# A nanobody against a polyketide cyclase, side chain by side chain

Let's begin with an arginine. It sat in a loop near the C-terminus of our target, a polyketide cyclase from an unclassified Chloroflexota bacterium, and formed a salt bridge with the starting nanobody. Just before it in the chain came a helix bearing hydrophobic side chains. Every structure here was predicted, and every change in binding was a computer model's judgment of those structures, with nothing measured.

The target: MAEIVKAIDIAVPVEVAFDFVTNPDNGLKFMPNFTKFQAVGPLNRGKGARVEAAGTMFGVQYKTTLEIVEFVPNRKFVSRSTEGVKSNSTWQFKPNPDGGTEVTFASDYTLPGSFLGRLMDKLVMEKEIEKNTIQTLVNLKKILEGRPNLRAVQ

The starting nanobody: QVQLVESGGGLVQAGASLRLSCAASGSTSRMVIYDMGWYRQAPGKQRELVAAIDLIRKKINYADSVKGRFTISRDRAKNMVYLQMNSLKPEDTAVYYCNFAIFLNGKNYESWGQGTQVTVSS

In silico complex, binder last:
Amino acid sequence: MAEIVKAIDIAVPVEVAFDFVTNPDNGLKFMPNFTKFQAVGPLNRGKGARVEAAGTMFGVQYKTTLEIVEFVPNRKFVSRSTEGVKSNSTWQFKPNPDGGTEVTFASDYTLPGSFLGRLMDKLVMEKEIEKNTIQTLVNLKKILEGRPNLRAVQ
Amino acid sequence: QVQLVESGGGLVQAGASLRLSCAASGSTSRMVIYDMGWYRQAPGKQRELVAAIDLIRKKINYADSVKGRFTISRDRAKNMVYLQMNSLKPEDTAVYYCNFAIFLNGKNYESWGQGTQVTVSS
Repeated sequence: MAEIVKAIDIAVPVEVAFDFVTNPDNGLKFMPNFTKFQAVGPLNRGKGARVEAAGTMFGVQYKTTLEIVEFVPNRKFVSRSTEGVKSNSTWQFKPNPDGGTEVTFASDYTLPGSFLGRLMDKLVMEKEIEKNTIQTLVNLKKILEGRPNLRAVQ
Repeated sequence: QVQLVESGGGLVQAGASLRLSCAASGSTSRMVIYDMGWYRQAPGKQRELVAAIDLIRKKINYADSVKGRFTISRDRAKNMVYLQMNSLKPEDTAVYYCNFAIFLNGKNYESWGQGTQVTVSS
């Protein structure tokens, strides 16, 4: 069992960041490790919502179903994966005094033994997961802060 | 690359209504669309904002000259953006353009339609 925690400050209100991250249509826009990220079943959001995801790590394809097991609007949600890389991942959204948001991603995960384990050591795999996590948060920041205010009301 | 095609323009009398449509194609799951809008340009004037939907902040903005008369809307399923124009005035005469502000591959850019003429006679 391994763990990772990363945080980033994003200059938008918590409602904007939370809405963007929790919409499954946005997954492929900021998460580089997935090639498929699709809501399945009757719920798009909230506790019990599920996403089918697929990706590649070191040339090995994996598939998983992510399920939201906790959902607190504008504060936190928790997803769980039971296939491929088993994980319990927490997203937290904390308002900063300046009107921005601190977004924290934390995950407890287990690398599957068959996942290139015979050719790759654990530390190399953990470094790749760390790199992808940092890039996810950096992408999210670039997207949400990248919009010039084209329609400011004066 | 997103392509935009406007339709629904024409010649009408003052007080009439028109509905403009914008058909969008070529968007992908990795594109972020920040906003969708209508701009207009009358002869000899600069292009001006008419109405826009901010998809990130979930707000709609209107130019003061059209508030209460025009309504912007979208149909996600059909990839359409509309401008309902009521109580048209001669000063609304212009070419109307659809515009999307887009983020892809670390860059912001805009897509514009070719425009549709609206002419309002007295």

Numbering runs sequentially along each chain, without an antibody scheme. The arginine was the target's Arg147, and its partner was the binder's Asp35. Each trial altered the running best, initially this starting design.

## 1. Arg30→Trp

We start in the binder's CDR1, where Arg30 hydrogen-bonded to the backbone of the target's Leu28 and Phe34 and rested against Leu28. Carrying Arg30→Trp, the modelled complex appeared far less stable than the running best. No reliable placement emerged. A rigid indole probably could not stand in for arginine's long reach and multiple hydrogen-bond donors.

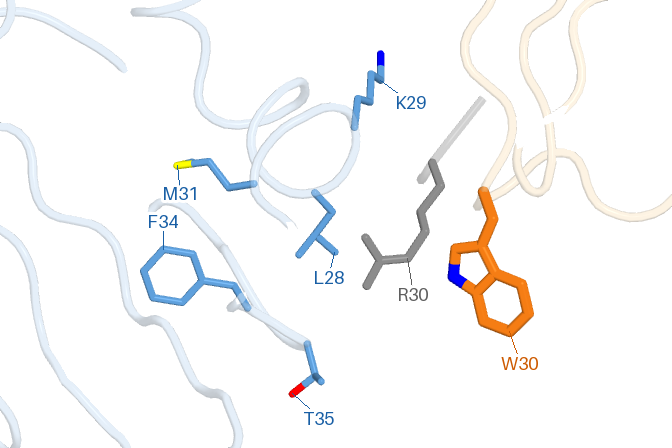
Arg30→Trp laid onto the earlier pose near target Leu28 and Phe34, with the old side chain gray, the new one orange and target residues blue. The close-ups each come from a single predicted structure, whose polar contacts are dashed; some don't hold up in repeat predictions, and the text doesn't count them.

## 2. Arg30→Gln

As for Arg30→Gln, which replaced the same link to the target's Leu28 and Phe34, the binder ended up with much weaker predicted binding. Its position on the target was uncertain. Glutamine can donate hydrogen bonds, but it is shorter and uncharged, so polarity alone seemed insufficient.

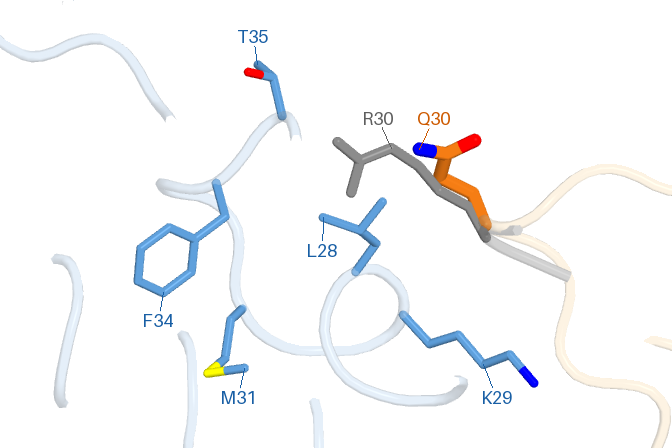
Arg30→Gln beside target Leu28, Lys29 and Phe34.

## 3. Arg30→His

Next, Arg30→His offered an imidazole to those same target backbone groups. Predicted binding showed a loss relative to the running best. The binder shifted, and its Glu110 gained a salt bridge with the target's Arg147. His30 still touched the target's Leu28 but lacked the hydrogen bonds, presumably because it could not reach.

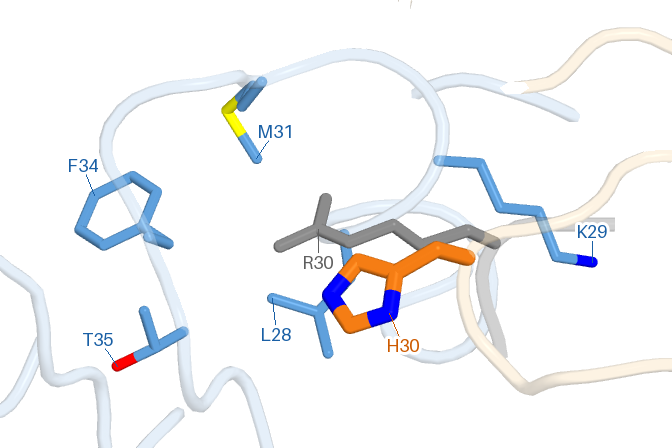
Arg30→His beside target Leu28, Lys29 and Phe34.

## 4. Ser29→Phe

One step back along the binder, Ser29 only grazed the target's Asp25, Leu28 and Lys29. With Ser29→Phe, the computed complex looked much less stable than the running best. There was no dependable docking arrangement to inspect. Perhaps the ring needed more room than the loop could provide.

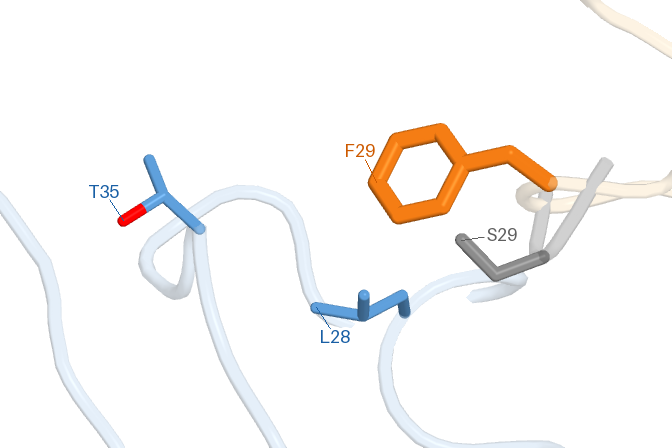
Ser29→Phe laid onto the earlier pose near target Leu28 and Thr35.

## 5. Arg30→Ile

As for Arg30→Ile, which put a hydrocarbon in place of the group bonding to the target's Leu28 and Phe34, the binder was predicted to bind far worse. It found no convincing pose. Isoleucine's side chain cannot hydrogen-bond, and all the replacements together suggested that this site needed arginine's combination of length and donors.

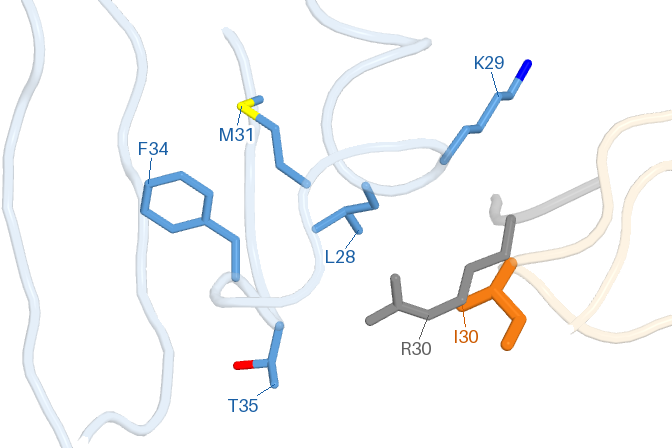
Arg30→Ile beside target Leu28, Lys29 and Phe34.

## 6. Ser29→Trp + Asp35→Gln

This trial changed both the binder's lightly touching Ser29 and its Asp35, the partner of the target's Arg147. For Ser29→Trp + Asp35→Gln, the predicted result was a large loss of binding. The pose could not be trusted. Added bulk or the missing charge might have been responsible, and we cannot separate them.

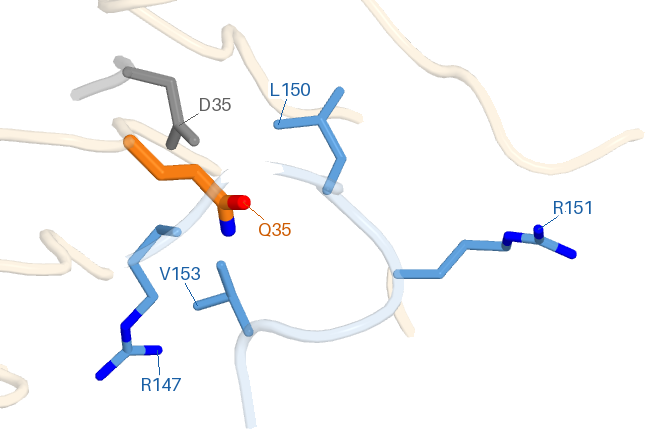
Asp35→Gln near target Arg147, Leu150 and Arg151.

## 7. Lys58→His

Now to CDR2, where the binder's Lys58 formed a salt bridge with the target's Asp19 but also lay near the target's positively charged Arg45. Carrying Lys58→His, the modelled complex appeared more stable, and this became the running best. His58 hydrogen-bonded to Asp19. A mostly neutral histidine plausibly preserved a polar link while easing repulsion from Arg45.

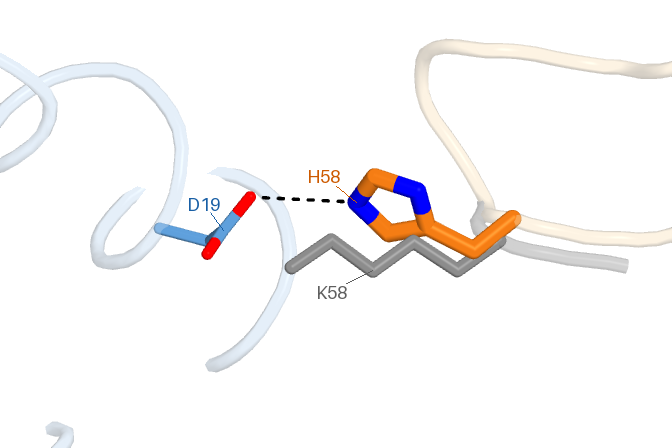
Lys58→His beside target Asp19.

## 8. Ser29→Val

As for Ser29→Val, at the position that had skimmed the target's Asp25, Leu28 and Lys29, the binder ended up binding far worse in the prediction. Val29 still only brushed Leu28 and Lys29, so contacts did not explain the drop. Given the aromatic variants too, the loop may have depended on a small, polar residue for its shape.

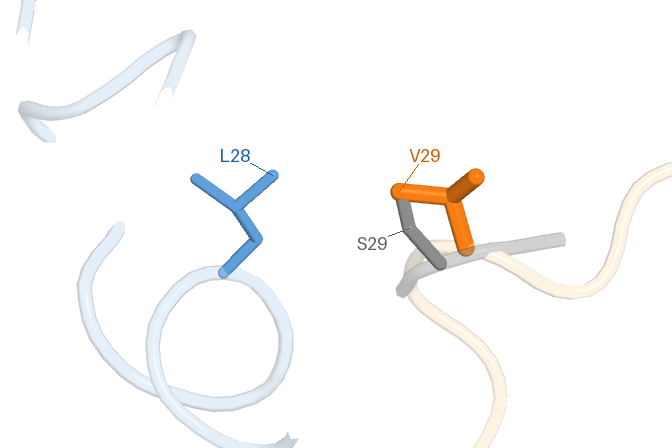
Ser29→Val beside target Leu28.

## 9. Asp35→Glu

In the running best, which now carried His58, the binder's Asp35 no longer had a consistent target contact. For Asp35→Glu, computed binding came out about level with the running best, which stayed in place. Glu35 reached the target's Leu150, but that extra contact apparently added little.

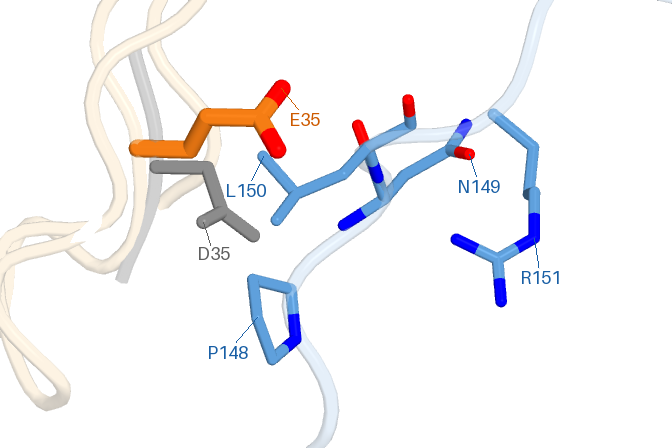
Asp35→Glu near target Pro148, Asn149, Leu150 and Arg151.

## 10. Val32→Trp + Gly37→Tyr

The binder's Val32 nestled against the target's Lys29 and Ile143, while its Gly37 made no lasting contact. Carrying Val32→Trp + Gly37→Tyr, the predicted complex appeared far less stable than the running best. No credible pose remained. Tryptophan may have crowded the interface, or tyrosine may have disturbed the nanobody itself.

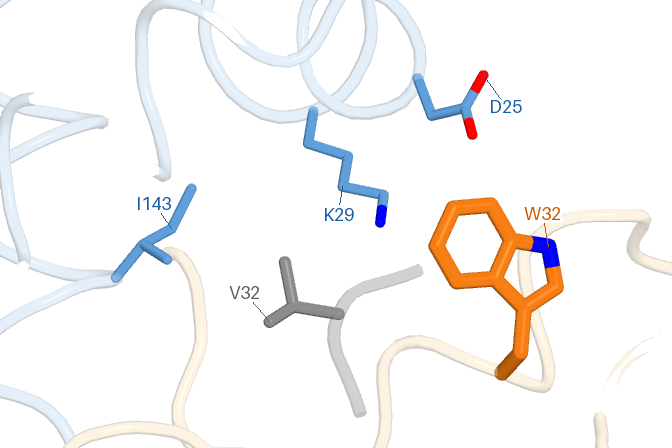
Val32→Trp laid onto the earlier pose near target Asp25, Lys29 and Ile143.

## 11. Ile56→Asp + Asn99→Gln

The binder's Ile56 leaned on the target's Phe20, and its Asn99, in CDR3, had no regular partner on the target. As for Ile56→Asp + Asn99→Gln, expected binding ended up much worse. The placement was unresolved. Putting a carboxylate against a hydrophobic patch is generally costly, although the second substitution may also have contributed.

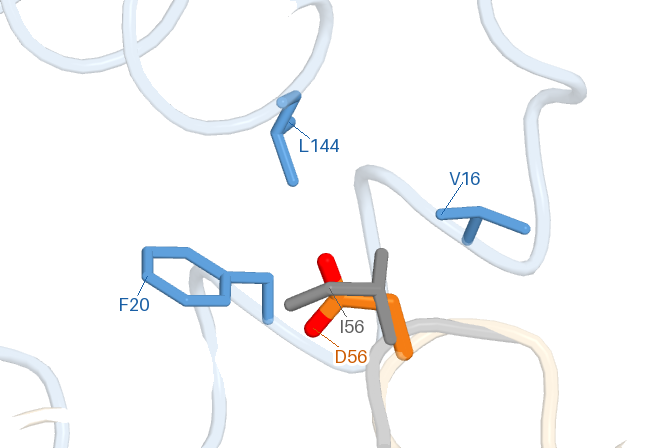
Ile56→Asp laid onto the earlier pose near target Val16, Phe20 and Leu144.

## 12. Asp35→Asn

Back at the binder's Asp35, still without a steady partner, Asp35→Asn removed the charge and kept the size. Predicted binding fell far below the running best. Asn35 touched the target's Pro148, and the pose moved. The binder's Arg57 gained a hydrogen bond to the target's Leu144 backbone, but its Tyr34 and His58 lost theirs to the target's Ile143 backbone and Asp19. That rearrangement may have been the cost, though its cause was unclear.

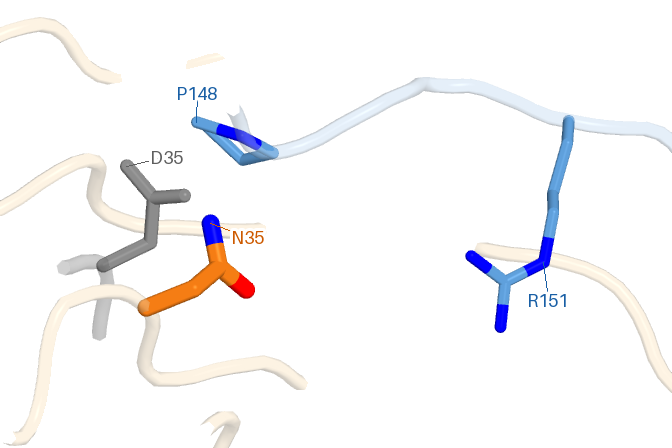
Asp35→Asn near target Pro148 and Arg151.

## 13. Val32→Leu + Glu110→Lys

Here the binder's Val32 lay against the target's Lys29 and Ile143, and its Glu110 against the target's Leu150. Carrying Val32→Leu + Glu110→Lys, the modelled complex appeared more stable, and both substitutions entered the running best. Leu32 kept valine's contacts and also reached the target's Phe20, while Lys110 just brushed the target's Arg147 and Asn149.

Notice that the whole binder moved. The backbones of its Ser29 and Met31 now hydrogen-bonded to the target's Lys29, and its Asp35 met the target's Pro148. Its Arg30 stopped resting on the target's Leu28, and its Tyr34 let go of the target's Ile143. Fuller hydrophobic packing by leucine is an attractive explanation, but neither substitution was tested alone.

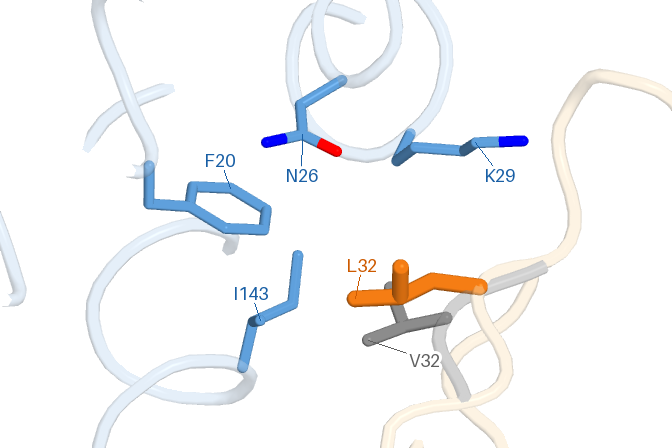
Val32→Leu among target Phe20, Asn26, Lys29 and Ile143.

## 14. Tyr34→Trp + Gly106→Thr

The binder's Tyr34 now lay on the target's Gly146, and the backbone of its Gly106 hydrogen-bonded to the target's Lys142. As for Tyr34→Trp + Gly106→Thr, the binder ended up with far poorer predicted binding.

In a shifted pose, Trp34 touched the target's Phe20, Ile143, Leu144 and Arg147, while Thr106 lost steady contact. The binder's Asp35 regained its Arg147 salt bridge but left the target's Pro148 and Asn149, and the binder's Met31 lost its bond to the target's Lys29. Broader packing in one place apparently failed to offset losses elsewhere, whichever substitution caused them.

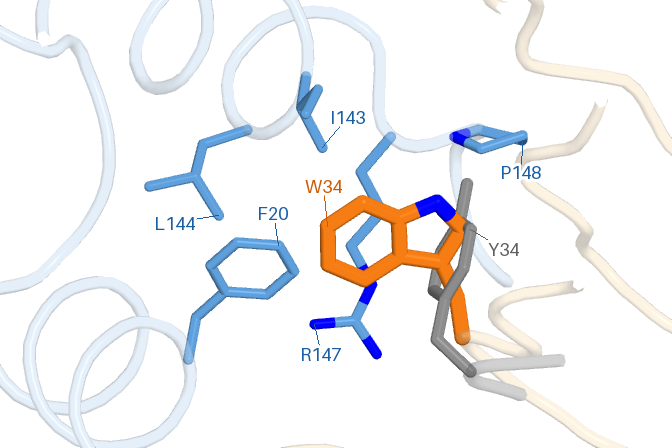
Tyr34→Trp near target Phe20, Ile143, Leu144 and Arg147, with the old binder laid onto the new pose.

## 15. Gly106→Arg

Gly106→Arg changed only the binder glycine whose backbone bonded to the target's Lys142. The computed result was a large loss relative to the running best. Yet Arg106 kept that bond and added contact with the target's Gln135, so the contacts offered no explanation. CDR3 may have needed glycine's backbone freedom, which would fit the threonine variant as well.

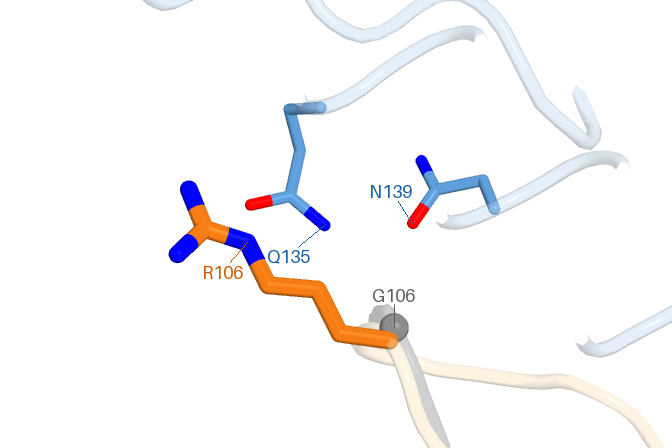
Gly106→Arg near target Gln135 and Asn139.

## 16. Asp35→Ala

By now the binder's Asp35 touched the target's Pro148 and Asn149, hydrogen-bonding to both the backbone and side chain of Asn149. Carrying Asp35→Ala, the predicted complex appeared more stable and became the running best.

Ala35 kept only the Pro148 contact, and the binder's Asn99 also lost a bond to Asn149. In exchange, the binder's Tyr34 met the target's Arg147, its Ala52 met Pro148, and its Arg47 paired backbone to backbone with the target's Val153. In this pose, a methyl group probably let the target's tail settle without the cost of burying a carboxylate.

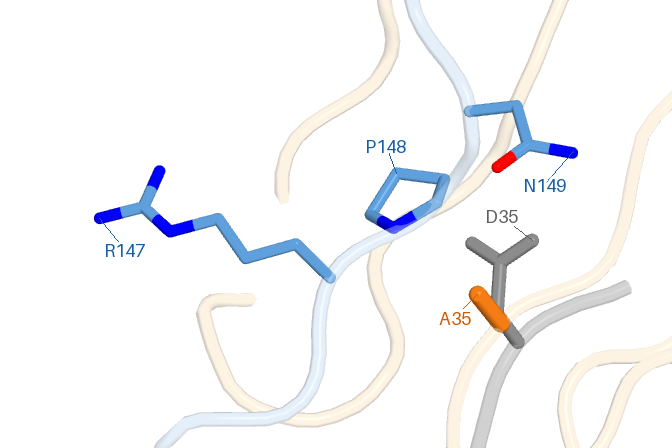
Asp35→Ala near target Arg147, Pro148 and Asn149.

## 17. Ala35→Pro

As for Ala35→Pro, at the binder residue resting on the target's Pro148, the model predicted far worse binding. It gave no reliable pose. Proline is also compact and nonpolar, but it restricts the backbone and lacks an amide hydrogen, which may have distorted the end of CDR1.

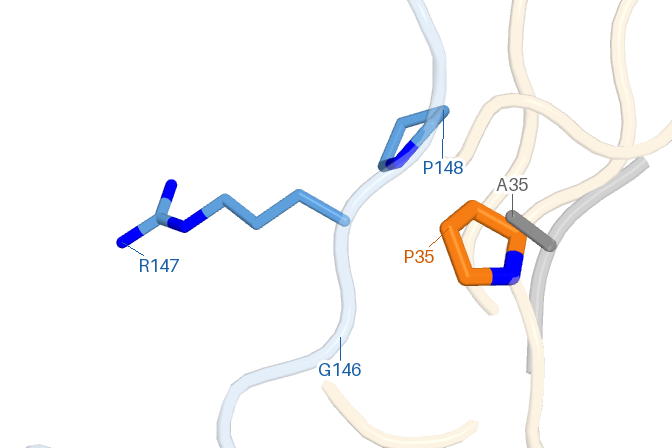
Ala35→Pro laid onto the earlier pose near target Gly146, Arg147 and Pro148.

## What this target wants from a binder

The best design came from trial 16 and carried Val32→Leu + Asp35→Ala + Lys58→His + Glu110→Lys. Its interface was modelled with confidence, and its predicted binding was far better than the starting design's.

The final nanobody: QVQLVESGGGLVQAGASLRLSCAASGSTSRMLIYAMGWYRQAPGKQRELVAAIDLIRHKINYADSVKGRFTISRDRAKNMVYLQMNSLKPEDTAVYYCNFAIFLNGKNYKSWGQGTQVTVSS

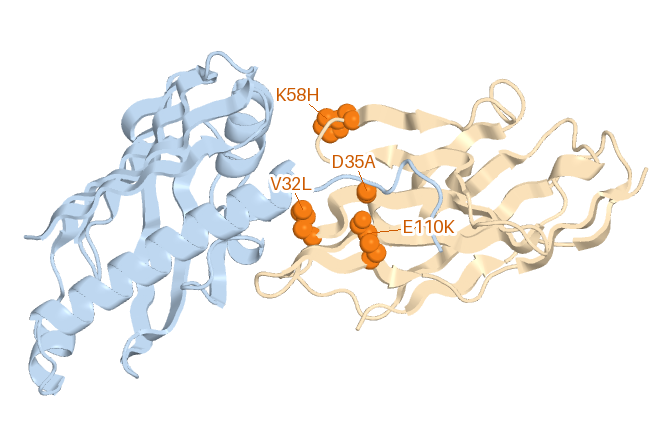
The whole final complex, with the target pale blue, the binder pale orange and side chains that differ from the start as orange spheres.

So what did the predictions favor? In CDR1, they favored a small, polar Ser29 and an Arg30 reaching the backbone of the target's Leu28 and Phe34. The binder's Leu32, adopted together with Lys110, covered the target's Phe20, Lys29 and Ile143. In CDR2, histidine was preferred to lysine at position 58, although it had no steady contact in the final model.

Along the target's helix, the binder's Ile56 covered Leu144 and its Phe103 covered Ile143, while its Gly106 and Asn108 hydrogen-bonded to Lys142. The target's tail lay across the binder's Tyr34, Ala35 and framework. The opening salt bridge to Arg147 proved dispensable, and a small methyl group against the target's Pro148 was preferred.

The predictions argued against replacing the binder's Arg30, putting hydrophobic bulk at 29, adding a side chain at 106, or using asparagine or proline at 35. More tentatively, because these came in pairs, they also disfavored tryptophan at 32 or 34 and a negative charge at 56.